The site on this target, a helix-turn-helix protein from Paenibacillaceae, mixes two kinds of chemistry. Acidic and basic side chains lie among hydrophobic ones around a short turn between helices, so a binder has to cover nonpolar surface without stranding the neighbouring charges.

Target sequence, possibly one domain of the protein: MKSWSEKKKELKSIDPKRMNELEAVAQLVNAIHQRRVELGWTQKELAVKVGLHQESIARIENGGSIPRLDTVFKLALALGMKLSLHGMEEAASASVG

Starting antibody Fv: VH: QVQLVQSGAEVKKPGASVKVSCKAFGYTFTNYFIHWVRQAPGQGLEWVGWINISNGNTNYAQKFQGRVTMTRDTSISTAYMELSRLRSDDTAVYYCARHDVDDEGKEIWGQGTMVTVSS VL: DIQMTQSPSSVSASVGDRVTIACRASESIYILLNWYQQRPGKAPQLLIYAADFLQSGVPSRFSGSGSGTDFTLTINSLQPEDFATYYCQQLVRYPSTFGGGTKLEIK

Structure prediction before any mutation:
């Protein structure tokens, strides 16, 4: 069992670039989770619609696995979401900011 | 089990505001959305908006933007919808509805609140 | 806004009949469609969500089908308690618009 000290040491050793990637994935997964809750669907019901096991949805939503991009796309489509990419903040911020 | 009970009927004059409450009884979950839907007499259903009870975020239909405010008080398990600058065409029954993902996604509706706007 | 068109606007049928109600969206809504039943003087009740999932407690004589823009609610072997108005609702884009309703009258 890892102590809080040991977990803290692991966090310090994490590559900042990897941390940014994990943060982006977490935001995406959270958006998927919030949309499922908004629709009033259970994890099982979402899994049926996308052809996955309920366990896979549970692991994705609680951070137990990083989903493949095609899995993210299937989830997004089933939930009526659209995936899009935007340029860096200068292209996205027409505002002074 | 879970029941949504709304405040009583209201009669208002044009230009006034109304605040409808929607209180959850029985078994309460913390991660849910409350949707508000209205129905004018003899007419169909019209979506007004939702509030996320967890964080207070809202989403309103454009036609109500600037006139509707949805809030919640989690300490008494109550959601509110306030509609301002009332017009006669706001006369309707206003429903709150809740999706309950922890109870196999059951959707629960309040009994409705009649709001009558007349001069 | 996504327009939801229901047909027919009303239908009369006998107990035991098979009734089909259509709902068409003005653009693709994938499977994000709910069906509601509203009995006179009552709040609406969810029947079907995600186009074809039955809400808990809904009789198996109700079924939904469709994806994209065209959706169908079917009642097999109509019962007297099915006298109501039926609404579809899209949930893909806000405002989460409803169809105009279909009034089902039992002969």
């Amino acid at each position: 069992m890892k102590s809080w000290s040991e977990k803290k040491k692991e966090l310090k050793s994490i590559d900042p670039k990897r941390m940014n990637e994990l943060e982006a994935v977490a935001q995406l997964v959270n958006a998927i989770h919030q949309r499922r809750v908004e629709l009033g669907w259970t994890q099982k019901e979402l899994a049926v619609k996308v052809g996955l096991h309920q366990e896979s949805i549970a692991r994705i939503e609680n951070g137990g696995s990083i989903p493949r991009l095609d899995t993210v796309f299937k989830l997004a489509l089933a939930l009526g979401m659209k995936l899009s990419l935007h340029g860096m903040e200068e292209a996205a911020s027409a505002s002074v900011g | 089990q879970v029941q949504l009970v709304q405040s009583g009927a209201e009669v208002k004059k044009p230009g006034a505001s109304v605040k409808v409450s929607c209180k959850a009884f029985g078994y309460t979950f913390t991660n849910y959305f409350i949707h508000w839907v209205r129905q004018a007499p003899g007419q169909g259903l019209e979506w007004v908006g939702w509030i996320n009870i967890s964080n207070g975020n809202t989403n309103y239909a454009q036609k109500f933007q600037g006139r509707v405010t949805m809030t919640r008080d989690t300490s008494i398990s109550t959601a509110y919808m306030e509609l301002s600058r009332l017009r006669s065409d706001d006369t309707a029954v206003y429903y709150c509805a809740r999706h309950d993902v922890d109870d196999e996604g059951k959707e629960i509706w309040g009994q409705g609140t009649m709001v009558t706007v007349s001069s | 806004d996504i327009q939801m068109t229901q047909s027919p606007s009303s239908v009369s049928a006998s107990v035991g009949d098979r009734v089909t109600i259509a709902c068409r969206a003005s653009e693709s809504i994938y499977i994000l469609l709910n069906w509601y039943q509203q009995r006179p003087g009552k709040a609406p009740q969810l029947l079907i969500y995600a186009a074809d999932f039955l809400q808990s407690g809904v009789p198996s004589r109700f079924s939904g089908s469709g994806s994209g823009t065209d959706f169908t609610l079917t009642i097999n072997s109509l019962q007297p308690e099915d006298f109501a108005t039926y609404y579809c609702q899209q949930l893909v884009r806000y405002p989460s618009t409803f169809g105009g309703g279909t009034k089902l009258e039992i002969k």

Every structure and binding outcome here is computed, and none is measured. Binder residues are labelled heavy or light, and numbering runs sequentially along each chain. Each trial modifies the working design, the best so far, which is initially the starting Fv.

## Trial 1

The complex bearing heavy F33D/light Y30H is predicted to be far looser than the starting one. Heavy Phe33 in CDR-H1 lies against target Val37 and Glu38, while light Tyr30 in CDR-L1 touches target Leu77. The variant has no reliable pose, so its contacts are unknown. Replacing a ring with a carboxylate beside target Glu38 plausibly costs packing and adds repulsion, though the light substitution may contribute. Neither is kept.

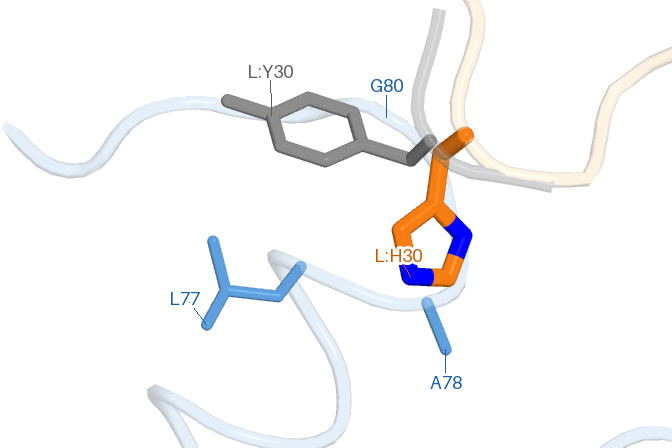
Light Y30H near target Leu77, Ala78 and Gly80, with the old side chain gray, the new one orange and target residues blue. Dashes in these pictures mark polar contacts in a single prediction; the text goes by what most predictions agree on, which may be fewer bonds.

## Trial 2

Heavy N31D/H99F against the working design: predicted worse, and dropped. Heavy Asn31 only grazes target His33 and Val37, whereas heavy His99 in CDR-H3 hydrogen-bonds to the backbone of target Leu39 and rests on Gly40. Phenylalanine cannot make that bond, a possible explanation that the variant's uncertain placement leaves unconfirmed.

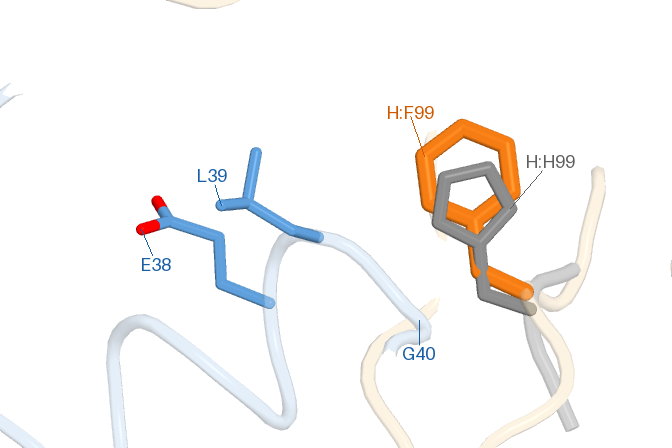
Heavy H99F with target Glu38, Leu39 and Gly40.

## Trial 3

Carrying heavy G105L/light A50F, the binder is impaired in predicted binding relative to the working design. Heavy Gly105 in CDR-H3 skims target Gly40 and Thr42. Light Ala50 in CDR-L2 sits against target Trp41, with its backbone hydrogen-bonded to target Lys49. Both substitutions add bulk near the turn and may crowd it, but no dependable pose shows this. Both are discarded.

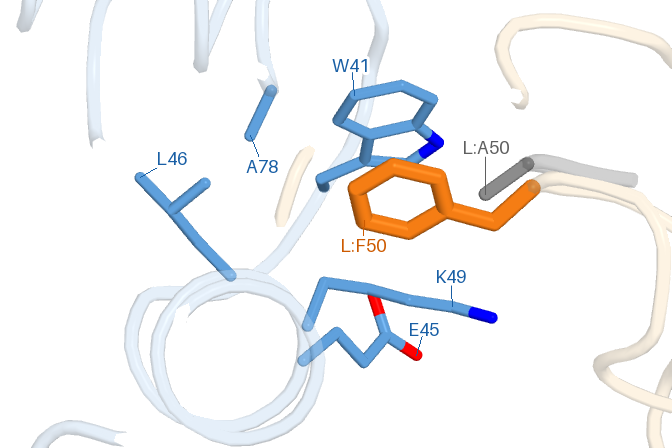
Light A50F with target Trp41, Glu45, Lys49 and nearby residues.

## Trial 4

The light Y94T variant is computed to bind about as well as the working design. Light Tyr94 in CDR-L3 leans on target Glu38 and hydrogen-bonds to it, while threonine makes no lasting contact. The backbone of light Val92 gains a hydrogen bond to target Arg35, which may compensate. The ring appears dispensable, but with no gain the tyrosine stays.

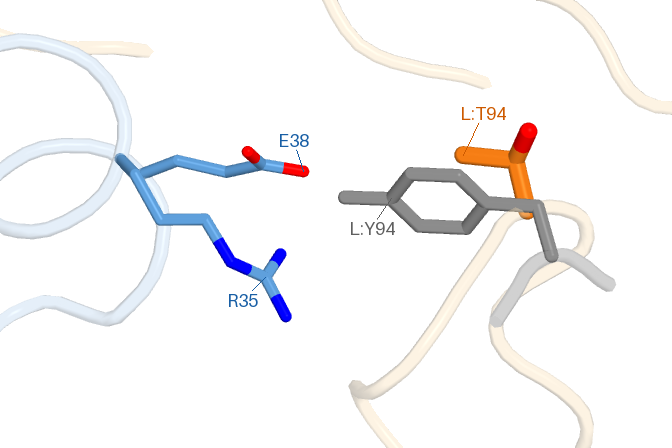
Light Y94T with target Arg35 and Glu38.

## Trial 5

The heavy H99F/light I31L/light L32I variant is expected to bind more weakly than the working design. In CDR-L1, light Ile31 touches target Lys49, and light Leu32 covers target Leu39, Trp41, Leu79 and Gly80. The new contacts cannot be assigned with confidence. Heavy H99F again removes the group that bonds to the target backbone, making it a suspect, but it is not tested alone. The set is rejected.

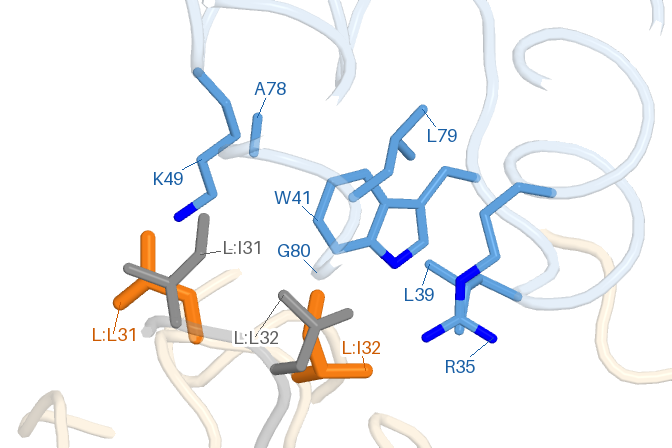
Light I31L/L32I with target residues including Leu39, Trp41, Lys49 and Leu79.

## Trial 6

With light Y49N, the modelled complex is likely tighter than with the working design. This framework tyrosine lies against target Trp41 and Glu45 and hydrogen-bonds to the latter. Asparagine keeps just the bond. Heavy Val101 now reaches target Trp41, while light Leu32 and Val92 lose touch with target Gly80. The smaller side chain may let the turn settle closer to CDR-H3. Light Y49N enters the working design.

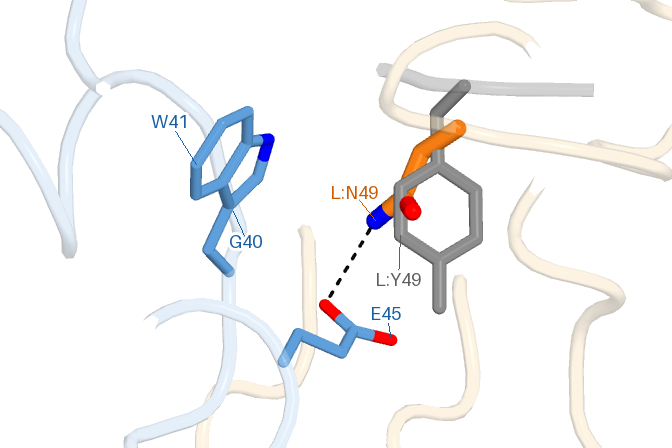
Light Y49N with target Gly40, Trp41 and Glu45.

## Trial 7

Heavy W50N/light Y94H against the working design: predicted better, and both carried forward. Heavy Trp50 in CDR-H2 and light Tyr94 each press on target Glu38 and hydrogen-bond to it. Asparagine and histidine preserve both bonds while giving up the packing. The carboxylate may prefer compact polar partners to enclosure by large rings, although the two contributions cannot be separated.

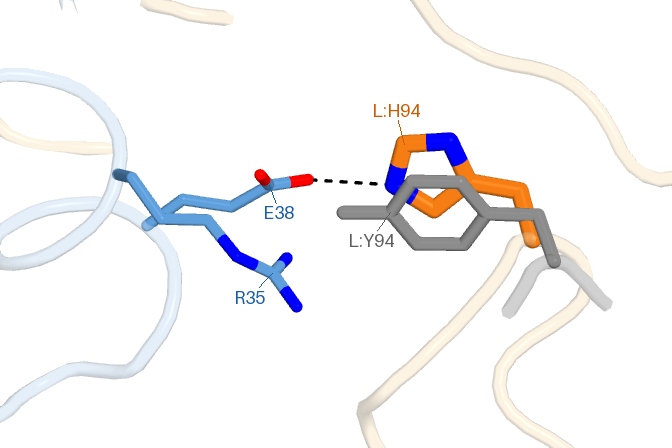
Light Y94H with target Arg35 and Glu38.

## Trial 8

Carrying heavy F33H/light Y30V, the binder is greatly impaired in computed binding relative to the working design. Heavy His33 still meets target Val37 and Glu38, but light Val30 loses the tyrosine's contacts with target Leu77 and Ala78. That loss could be responsible, as could a more polar ring over the target valine. Neither substitution is retained.

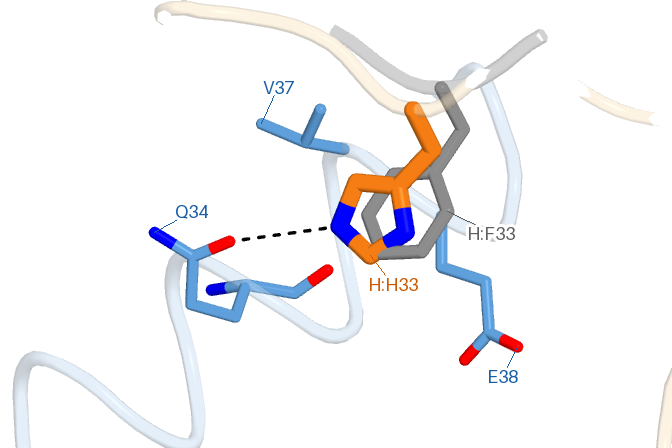
Heavy F33H with target Gln34, Val37 and Glu38.

## Trial 9

The heavy Y32V/light N49D/light F53Y variant is predicted to be a much weaker binder than the working design. Heavy Tyr32 only brushes target Val37, light Asn49 bonds to target Glu45, and light Phe53 in CDR-L2 lies across target Glu45 and Val48. No trustworthy pose emerges. Aspartate would put a negative charge where a donor faces the target glutamate, so repulsion is a reasonable guess. All three are dropped.

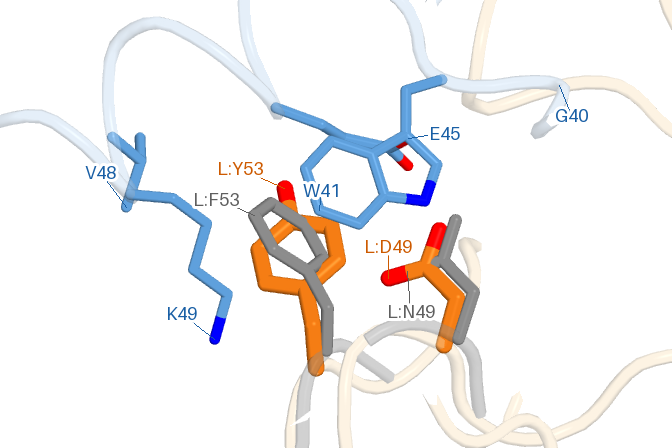
Light N49D/F53Y laid onto the earlier design's pose, with target Gly40, Trp41, Glu45, Val48 and Lys49.

## Trial 10

The heavy V101I/light I31D/light L32I variant is expected to bind more strongly than the working design. Light Asp31 keeps the isoleucine's contact with target Lys49 and adds a salt bridge. Light Ile32 holds target Leu39 and Trp41 and also reaches Leu79, which the leucine no longer does in the working design. Heavy Ile101 in CDR-H3 stays on target Val37 and Gly40 but leaves Trp41.

Elsewhere, light Asn49 gains a hydrogen bond to the backbone of target Gly40, and light Leu91 comes away from target Leu39. The new charge pair is an attractive explanation, though no variant isolates it. All three substitutions join the working design.

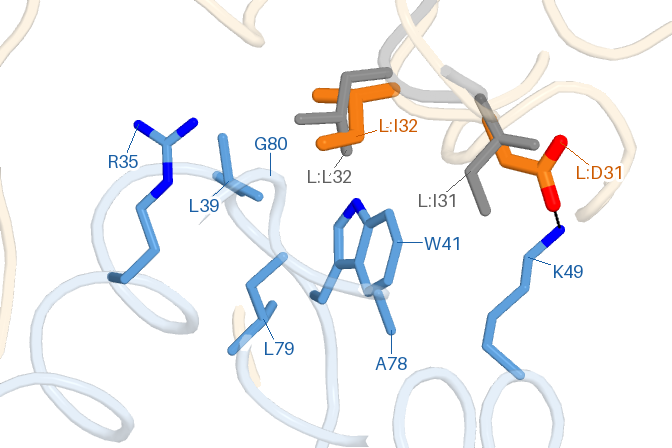
Light I31D/L32I with target residues including Leu39, Trp41, Lys49 and Leu79.

## Trial 11

The complex bearing heavy F33Y/light N49Y is modelled as looser than that of the working design. Heavy Tyr33 preserves the packing on target Val37 and Glu38, and heavy Asn31 gains a hydrogen bond to target His33 and contact with Val37. Light Tyr49 bonds to and rests on target Glu45 but lacks the asparagine's bond to the Gly40 backbone. Reversing trial 6 probably accounts for some of the decline, leaving the effect of heavy F33Y unclear. The pair is set aside.

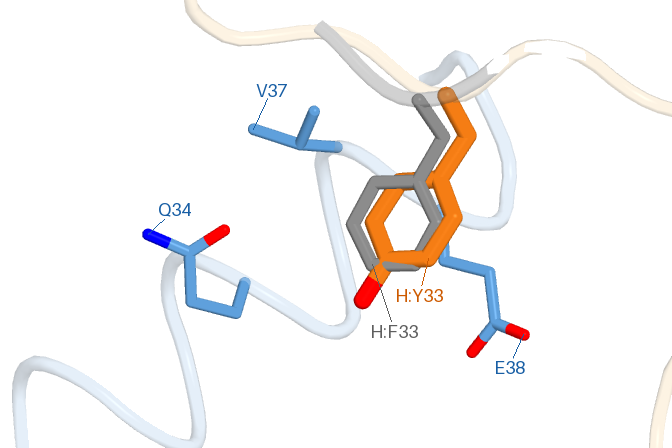
Heavy F33Y with target Gln34, Val37 and Glu38.

## Trial 12

Light D31E/A50Y against the working design: predicted worse, and not adopted. Light Glu31 keeps the salt bridge to target Lys49 but loses the packing. Light Tyr50 still touches target Trp41, adds contact with Lys49 and Ala78, and hydrogen-bonds to the Ala78 backbone. However, the bond from the light Ala50 backbone to target Lys49 disappears, as does that from light Asn49 to target Gly40. The added bulk may disturb interactions worth more than those it creates.

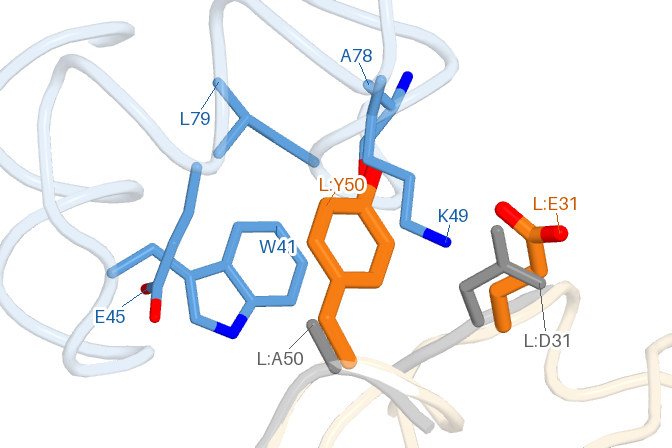
Light D31E/A50Y with target Trp41, Glu45, Lys49, Ala78 and Leu79.

## Trial 13

Carrying heavy Y32V/light I32W/light F53R, the binder falls far below the working design in predicted binding. Heavy Tyr32 has only marginal contact with target Val37, but light Ile32 fits against target Leu39, Trp41 and Leu79, and light Phe53 covers target Glu45, Val48 and Lys49. Tryptophan may be too large for the hydrophobic patch, and arginine may repel the target lysine. Without a reliable pose, both ideas remain conjecture. Nothing is kept.

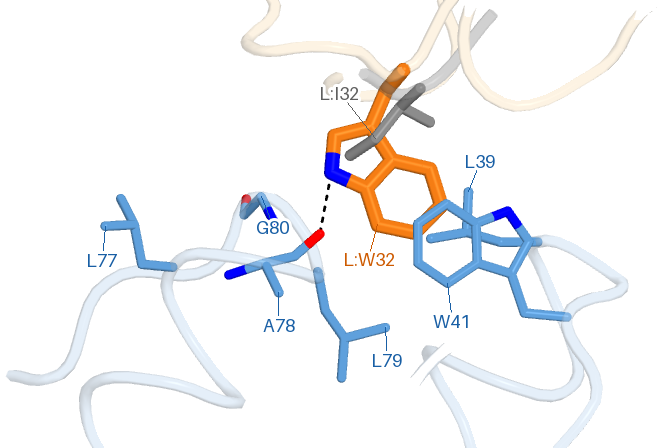
Light I32W with target Leu39, Trp41, Leu79 and nearby residues.

## Trial 14

The heavy F33K variant is computed to be a far weaker binder than the working design. Where phenylalanine covers target Val37 and Glu38, lysine scarcely reaches the glutamate despite its opposite charge. Neighbouring hydrogen bonds also go: heavy His35 to the backbone of target Glu38, heavy Asn50 to target Glu38, and heavy Asn52 to target Gln34. This lone substitution suggests that the ring holds the surrounding polar network in position. Heavy Phe33 stays.

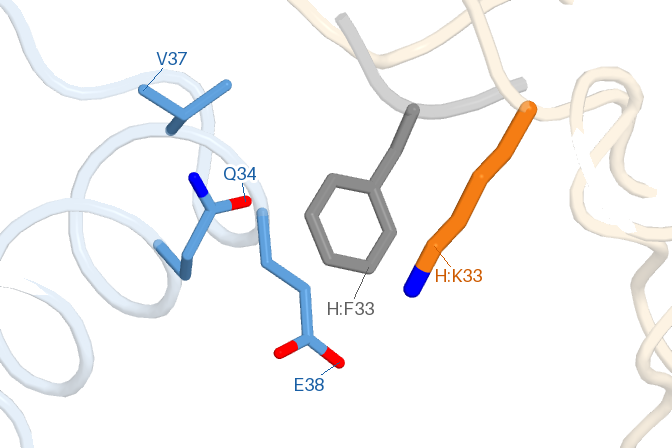
Heavy F33K with target Gln34, Val37 and Glu38.

## Trial 15

The light D52K variant is expected to bind more weakly than the working design. Light Asp52 in CDR-L2 forms a salt bridge with target Lys49, whereas lysine finds no stable partner. Exchanging attraction for like charges is the simplest reading, and the aspartate is retained.

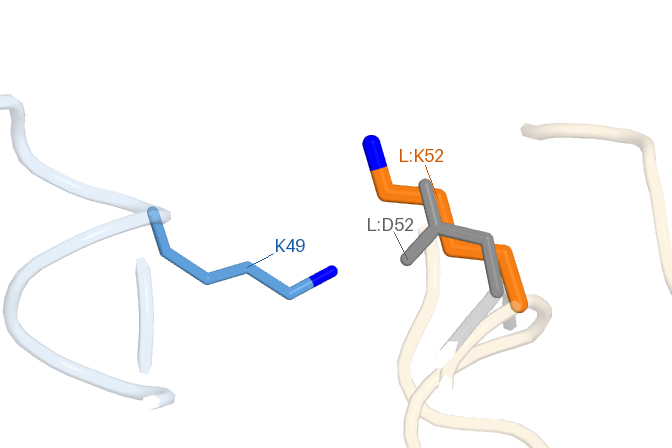
Light D52K with target Lys49.

## The final design

The best design comes from trial 10 and carries heavy W50N/V101I and light I31D/L32I/Y49N/Y94H. It is predicted to bind far better than the starting Fv, with a confidently modelled interface.

Final sequence: VH: QVQLVQSGAEVKKPGASVKVSCKAFGYTFTNYFIHWVRQAPGQGLEWVGNINISNGNTNYAQKFQGRVTMTRDTSISTAYMELSRLRSDDTAVYYCARHDIDDEGKEIWGQGTMVTVSS VL: DIQMTQSPSSVSASVGDRVTIACRASESIYDILNWYQQRPGKAPQLLINAADFLQSGVPSRFSGSGSGTDFTLTINSLQPEDFATYYCQQLVRHPSTFGGGTKLEIK

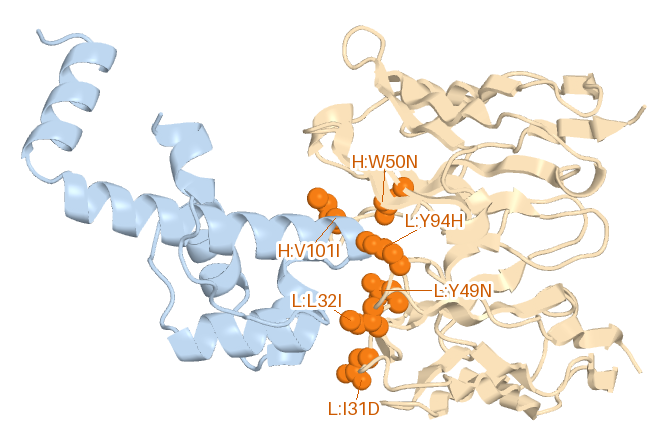
The whole final complex, with the target pale blue, the binder pale orange and side chains that differ from the start as orange spheres.

## What this target wants

The predictions favor hydrophobic contacts bordered by compact polar groups. Heavy Phe33 covers target Val37 and Glu38, heavy Ile101 meets target Val37 and Gly40, and light Ile32 fits target Leu39, Trp41 and Leu79. Light Phe53 lies along the target helix around Val48.

For the target's glutamates, the favored partners are modest, neutral hydrogen-bond donors: heavy Asn50 and light His94 for Glu38, and light Asn49 for Glu45. Target Lys49 is best served by aspartates at light 31 and 52.

The predictions argue most directly against lysine at heavy 33 or light 52, and against tyrosine in place of light Asn49. With less certainty, because the substitutions come in groups, they also disfavor acids facing the target's glutamates, large rings at light 32 or 50, and phenylalanine in place of heavy His99.